User: The target is the toxin component of a Fic family toxin-antitoxin system from an unclassified Streptomyces.

Target sequence: MEPHIDVPWILEVAQAAGANDPAPDDYGVPVSAVARHRTELFEQPVYSGPYAKAAALVHTLGRCRWLERSNLAVAAATGVMYLEATGIAVKPTRDDAVALRDLLLDPTCTAAKIATLLRSWPTAS

Starting nanobody, numbered sequentially like the target: QVQLVESGGALVQPGGSLRLSCAASGFTISSGFSRWYRQAPGKEREWVAGMYSAFGSISYEDSVKGRFTISRDDARNTVYLQMNSLKPEDTAVYYCNVLTLRSYWGQGTQVTVSS

Modelled complex:
Amino acid sequence: MEPHIDVPWILEVAQAAGANDPAPDDYGVPVSAVARHRTELFEQPVYSGPYAKAAALVHTLGRCRWLERSNLAVAAATGVMYLEATGIAVKPTRDDAVALRDLLLDPTCTAAKIATLLRSWPTAS
Amino acid sequence: QVQLVESGGALVQPGGSLRLSCAASGFTISSGFSRWYRQAPGKEREWVAGMYSAFGSISYEDSVKGRFTISRDDARNTVYLQMNSLKPEDTAVYYCNVLTLRSYWGQGTQVTVSS
Repeated sequence: MEPHIDVPWILEVAQAAGANDPAPDDYGVPVSAVARHRTELFEQPVYSGPYAKAAALVHTLGRCRWLERSNLAVAAATGVMYLEATGIAVKPTRDDAVALRDLLLDPTCTAAKIATLLRSWPTAS
Repeated sequence: QVQLVESGGALVQPGGSLRLSCAASGFTISSGFSRWYRQAPGKEREWVAGMYSAFGSISYEDSVKGRFTISRDDARNTVYLQMNSLKPEDTAVYYCNVLTLRSYWGQGTQVTVSS
């Protein structure tokens, strides 16, 4: 069952995960992240499954600066919380979190690469 | 039925310790941000401590660093706040908050520190 997420929820994640309550300066980014992760082409999901959808959220929120600070942390938190809402309890290590940050900063970053990284994370059984 | 219930608030002398508990039912706390807030009489609610399950991130408001410890017991689905070296300025109603796809709040537990 696909969890329902929306812009108000992403703003709450930003408040929770962001350092010193960072102010949004581009609300178009979370709007686009919500739209992107559920988008379809020819009546088929472009991002099929929870990891691909989480990666679409992370990619948009982490690559398009929209908060005055903490964009990468908020992107990571959003992706993890999305996965957990789908029943996937990821348990990334500190090195896993650093790898995601480094990937988001890499000019060659794609949603597909993020999905591969998220799939590699250990999960709780 | 989804619920957060705080407990452990009490009257305690300065320098004392308390452990607050926040038990969740109807959802799993390991899937979100666990936070403690407090509200003193006549003041706005303020953030005290936060914990994000997936990354093991823990953070504290400056005035409680070194005295308060947030922790979690996944088997009991419970968040804790261990409060040591309590001061009169720690007197407040303490609220538990957990953010998952929704924001859940408890009703609060009163902590009073007085000599």

Reply: All structures and binding outcomes here are computational estimates, and none has been measured.

User: The binder's Ser30, in CDR1, only grazes the target's Glu84 and Lys91. Does Ser30Asn leave binding better or worse than the starting design?

Reply: Neither; predicted binding is about equal. Asn30 makes no steady contact, and the binder's Ala54 and Leu99 lose some packing. Exchanging small polar residues at this edge seems to matter little, and the start remains the running best.

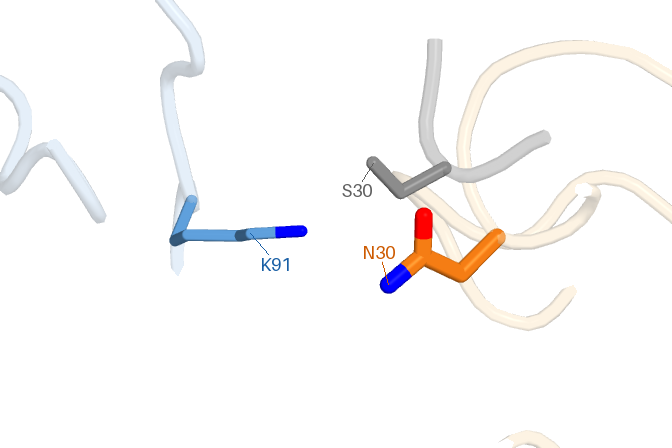
Ser30Asn near the target's Lys91, with the old side chain gray, the new one orange and target residues blue. Throughout, dashed lines are the polar contacts of just the one model drawn; the discussion ignores those that don't recur across predictions.

User: Ser30Lys+Ser103Leu replaces that serine and one in CDR3 that brushes the target's Glu12. Is it worth synthesizing for tighter binding?

Reply: No, it is predicted to bind far worse. The candidate has no reliable pose, so there are no contacts to interpret, and neither substitution can be singled out.

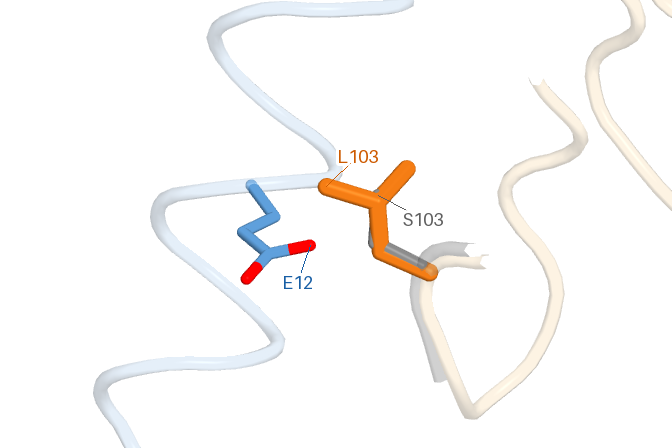
Ser103Leu laid onto the earlier design's pose, with the target's Glu12.

User: The binder's Phe33, in CDR1, rests against the target's Ala16, Ala17, Ala77 and Met81, and Ala54, in CDR2, against Val80. Would Phe33Arg+Ala54Gly hold the target more firmly?

Reply: No, far less firmly in the prediction, with no dependable placement. A charge in that nonpolar patch is plausibly costly, though the lost methyl at 54 may also contribute.

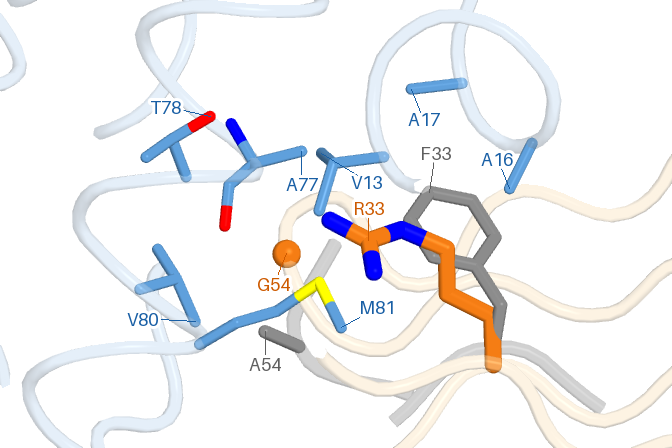
Phe33Arg+Ala54Gly laid onto the earlier design's pose, with target residues including Ala16, Ala17, Ala77, Val80 and Met81.

User: The binder's Ser31, in CDR1, skims the target's Glu84, while Thr100, in CDR3, makes a backbone hydrogen bond to Trp9. Would you expect Ser31Thr+Thr100Gln to help engagement?

Reply: Yes, it is predicted to help greatly, and becomes the running best. Thr31 packs against Glu84, Gln100 keeps the Trp9 bond, and the binder's Gly32 gains a backbone hydrogen bond to Glu84, although Ala54 and Leu101 lose some packing. Threonine's extra methyl may settle CDR1, but the two substitutions share the credit.

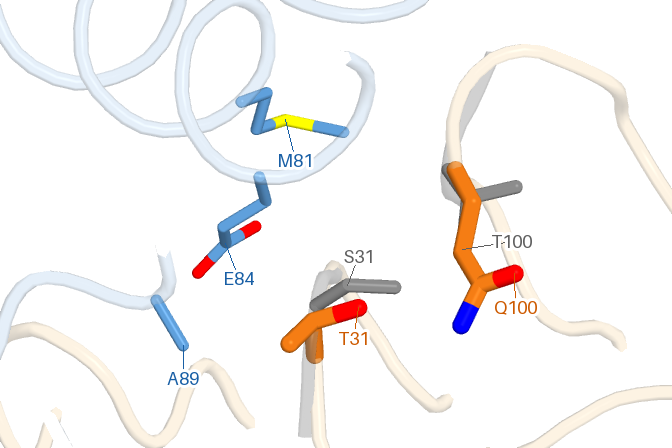
Ser31Thr+Thr100Gln, with the target's Met81, Glu84 and Ala89.

User: The binder's Phe33 still covers the target's Ala16, Ala17, Ala77 and Met81. True or false: Phe33Ile strengthens binding.

Reply: False; modelled binding gets weaker. Ile33 reaches only Ala16 and Met81, and the binder's Tyr52 loses the target's Val80 and Met81. Being hydrophobic seems insufficient: small alanines leave room that a broad ring fills better.

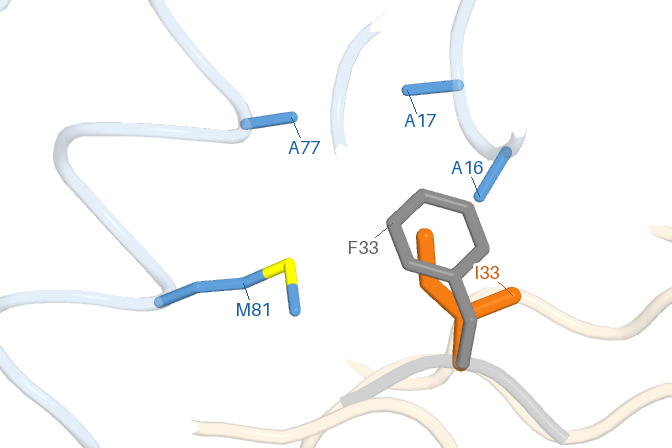
Phe33Ile, with the target's Ala16, Ala17, Ala77 and Met81.

User: The binder's Tyr52, in CDR2, lies against the target's Ala77, Val80 and Met81. Does Tyr52Phe hurt binding?

Reply: No, it brings a large predicted gain and becomes the running best. Phe52 touches the same residues. The binder's Ser53 now hydrogen-bonds to the target's Glu84 and Ala54 packs against Val80 and Pro92, while Arg35 and Leu99 lose some packing. Removing a hydroxyl from nonpolar surroundings probably lets CDR2 sit more snugly.

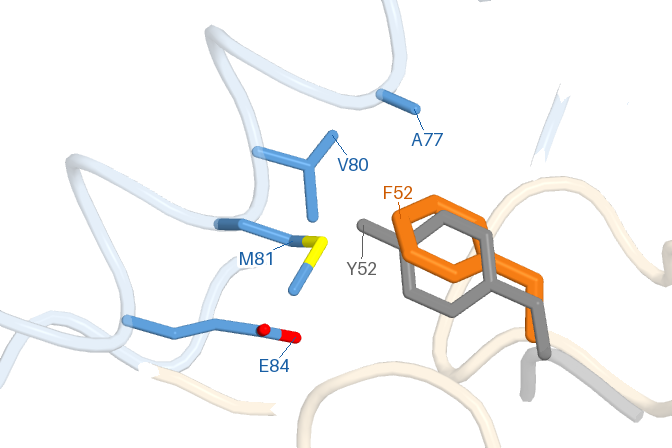
Tyr52Phe, with the target's Ala77, Val80, Met81 and Glu84.

User: The binder's Phe52 now spans the target's Ala77, Val80 and Met81. Tell me whether Phe52Ile binds better or worse than the running best.

Reply: Far worse, by the prediction. Ile52 retains only Ala77, and the binder's Ser53 and Phe55 lose hydrogen bonds to the target's Glu84 and Pro92. A new salt bridge from the binder's Arg35 to Glu12 does not compensate. The flat ring apparently supports the surrounding loop in a way a branched chain cannot.

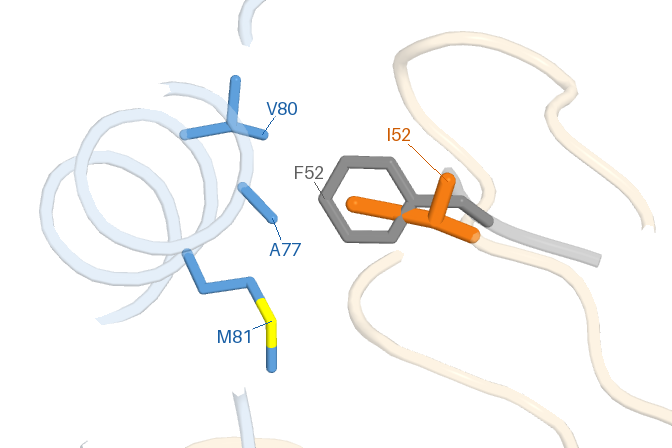
Phe52Ile, with the target's Ala77, Val80 and Met81.

User: The binder's Leu99, in CDR3, leans on the target's Glu12. Is Leu99Arg worth making?

Reply: No, it is expected to bind far worse, and no trustworthy pose emerges. Arginine could in principle pair with Glu12, but the target's nonpolar Val13 and Met81 are also close and may tolerate a long, charged chain poorly.

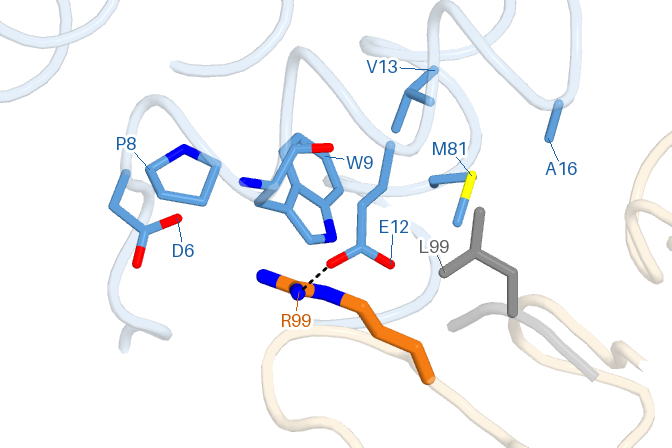
Leu99Arg, with target residues including Trp9, Glu12, Val13 and Met81.

User: The binder's Leu101, in CDR3, nestles against the target's Pro3, Trp9 and Ala85. Would Leu101Phe give a firmer hold?

Reply: No, the computed hold is much weaker. Phe101 touches Pro3, His4, Ile5 and Ala85, with a backbone hydrogen bond to Trp9. However, the binder's Gly32 and Ser53 lose their bonds to the target's Glu84, which bonds to Ser30 and Thr31 instead. The larger ring may shift the whole binder, so wider local contact need not mean a better fit.

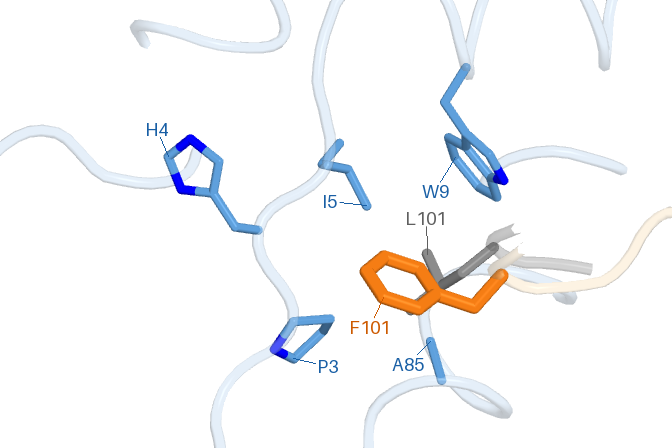
Leu101Phe, with the target's Pro3, His4, Ile5, Trp9 and Ala85.

User: The binder's Phe55, in CDR2, contacts the target's Ala76, Val80, Pro92, Ala97 and Trp121, and its backbone hydrogen-bonds to that of Pro92. Should Phe55Leu help engagement?

Reply: No, it is predicted to hinder it. Leu55 touches Ala76, Ala77 and Val80 but gives up the rest, including the backbone bond, and the binder's Ser53 and Ala54 also lose contacts. Leucine seems too small to fill this pocket and anchor the loop.

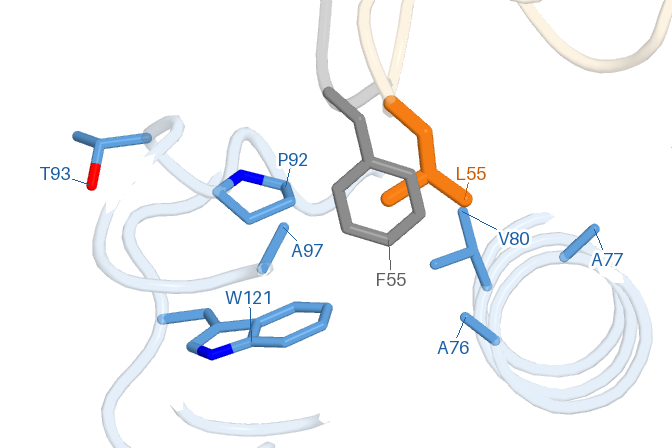
Phe55Leu, with target residues including Ala76, Val80, Pro92, Ala97 and Trp121.

User: The binder's Thr31 sits against the target's Glu84. True or false: Thr31Arg strengthens binding.

Reply: False; predicted binding is essentially unchanged, and Thr31 stays. Arg31 still packs there and adds a hydrogen bond to the Glu84 backbone, but forms no salt bridge. The position may be exposed enough to accept a long chain without benefiting.

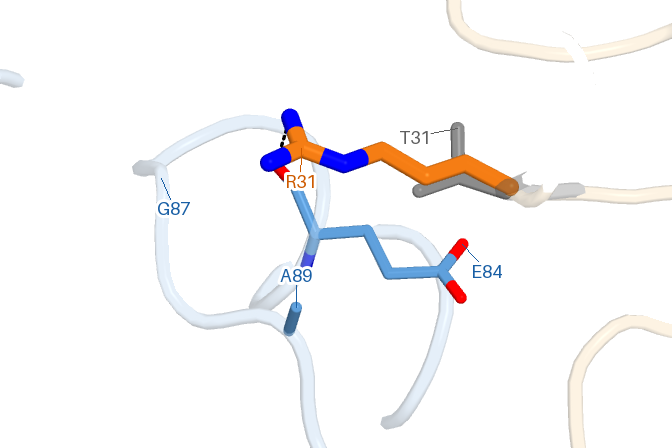
Thr31Arg, with the target's Glu84, Gly87 and Ala89.

User: Does Phe52Asp, replacing the binder's ring on the target's Ala77, Val80 and Met81, hurt binding?

Reply: Yes, it hurts in the prediction. Asp52 has no lasting contact, and the binder's Ser53 and Phe55 again lose their hydrogen bonds. A short carboxylate likely offers this nonpolar surface little. The contacts do not explain why isoleucine fares worse still.

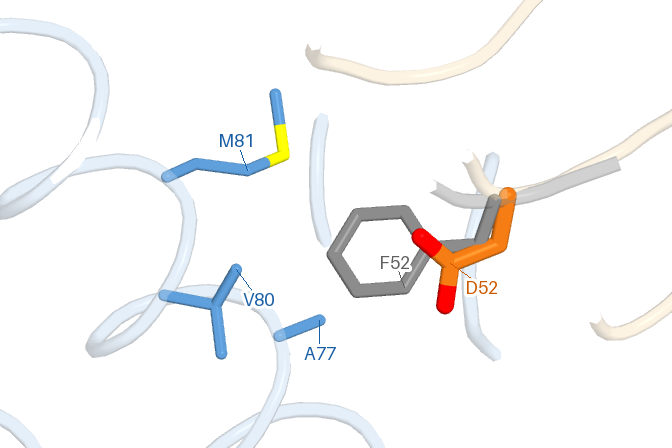
Phe52Asp, with the target's Ala77, Val80 and Met81.

User: The binder's Gly32 hydrogen-bonds through its backbone to the target's Glu84. Is Gly32Pro better or worse than the running best?

Reply: Far worse, as modelled. Pro32 merely grazes the target's Met81 and the Glu84 bond is gone, as are those from the binder's Ser53 to Glu84 and Gly56 to Arg94. Proline lacks a backbone NH and restricts the loop's shape, and either could account for this.

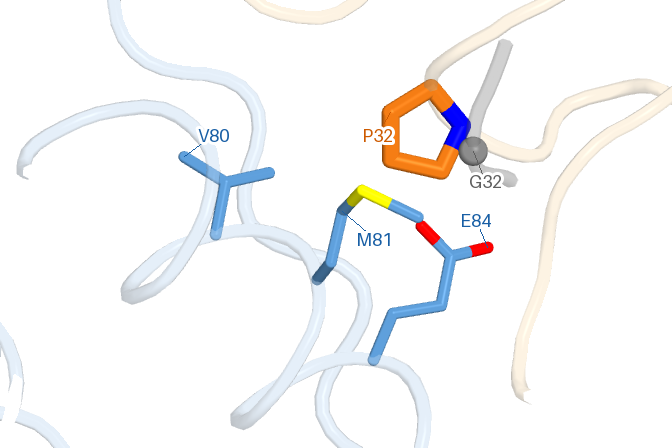
Gly32Pro, with the target's Val80, Met81 and Glu84.

User: The binder's Ile29, in CDR1, makes no steady target contact. Is Ile29Val worth synthesizing?

Reply: Probably not; predicted binding looks unchanged, so Ile29 stays. Val29 is also clear of the target, and this modest trim presumably leaves the loop intact.

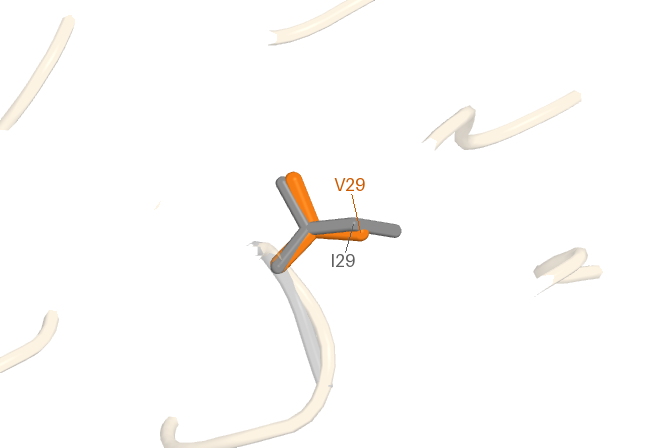
Ile29Val, with no target residue close enough to be drawn.

User: The binder's Arg35 just reaches the target's Ala16, and Leu99 rests on Glu12. Would Arg35Met+Leu99Pro grip more firmly?

Reply: No, the predicted grip is far weaker, with no credible pose. Proline could distort CDR3 just before its backbone bond to the target's Trp9, but its effect cannot be separated from methionine's.

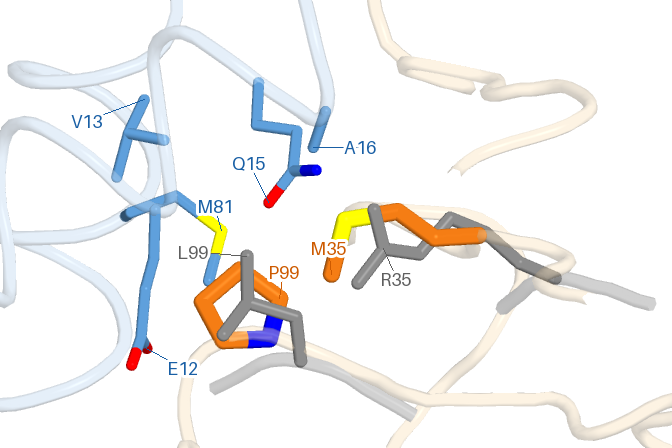
Arg35Met+Leu99Pro, with the target's Glu12, Val13, Gln15, Ala16 and Met81.

User: With the binder's Thr31 on the target's Glu84 and Phe33 on Ala16, Ala17, Ala77 and Met81, would you expect Thr31Lys+Phe33Ala to help?

Reply: No, it should greatly hinder engagement, according to the prediction. Lys31 keeps the Glu84 packing, but Ala33 hardly reaches Ala16 and Met81, and the binder's Phe55 and Gly56 lose their backbone bonds. Since arginine is tolerated at 31 and isoleucine alone hurts at 33, the missing ring is the likelier cause.

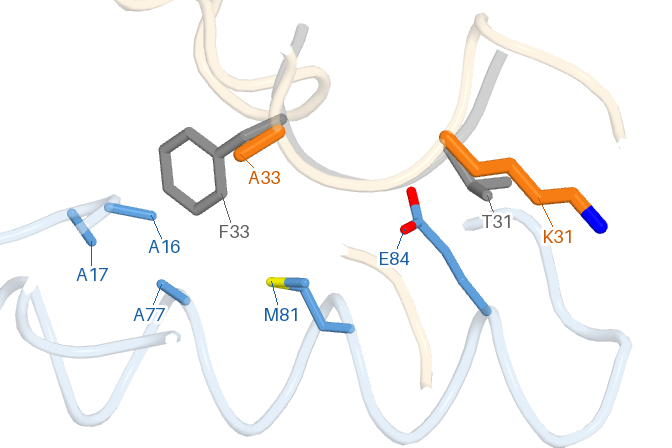
Thr31Lys+Phe33Ala, with the target's Ala16, Ala17, Ala77, Met81 and Glu84.

User: Phe33Val+Leu99Tyr changes that same binder ring and the leucine against the target's Glu12. True or false: it strengthens binding.

Reply: False; computed binding is far weaker, and the candidate finds no convincing placement. Valine may underfill the alanine patch and tyrosine may crowd its neighbors, but their effects are not isolated.

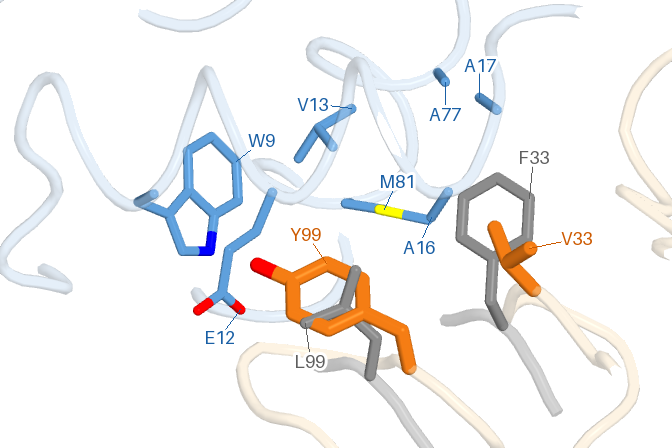
Phe33Val+Leu99Tyr, with target residues including Trp9, Glu12, Ala16, Ala77 and Met81.

User: Which design is best overall, and what does this target want?

Reply: The best carries Ser31Thr+Tyr52Phe+Thr100Gln. It is predicted to bind far better than the start, with a confidently modelled interface.

Its sequence is: QVQLVESGGALVQPGGSLRLSCAASGFTISTGFSRWYRQAPGKEREWVAGMFSAFGSISYEDSVKGRFTISRDDARNTVYLQMNSLKPEDTAVYYCNVLQLRSYWGQGTQVTVSS

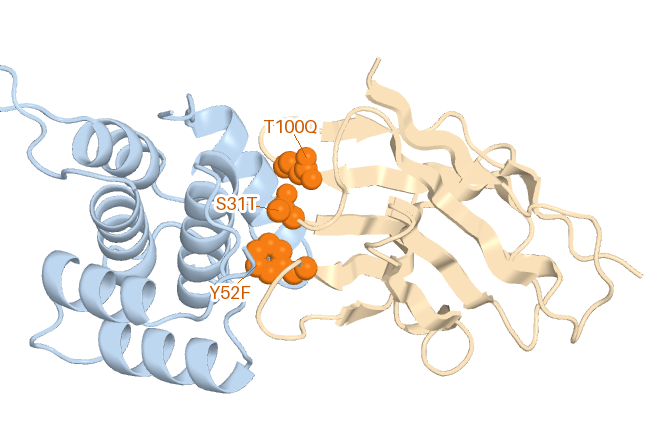
The final complex, with the target pale blue, the binder pale orange and side chains that differ from the start as orange spheres.

The predictions favor phenylalanines on the target's nonpolar helical surface: binder position 33 over Ala16, Ala17, Ala77 and Met81, position 52 over Ala77, Val80 and Met81, and position 55 reaching from Ala76 and Val80 to Pro92, Ala97 and Trp121. Around them, they favor small residues at 32 and 53 that hydrogen-bond to the target's Glu84, Ala54 against Val80 and Pro92, and backbone bonds from 55, 56 and 100 to the target's Pro92, Arg94 and Trp9. Leucine suits 99, against Glu12, and 101, against Pro3, Trp9 and Ala85. Thr31 and Gln100 are favored as a pair, though arginine serves about equally at 31, and conservative changes at 29 and 30 make little difference.

The predictions disfavor replacing the rings with aliphatic chains, a hydroxyl or charge at 52, proline at 32, arginine at 99 and a bulky ring at 101. They also give no reason to pursue a salt bridge from the binder's Arg35 to the target's Glu12, which appears only in candidates modelled to bind worse.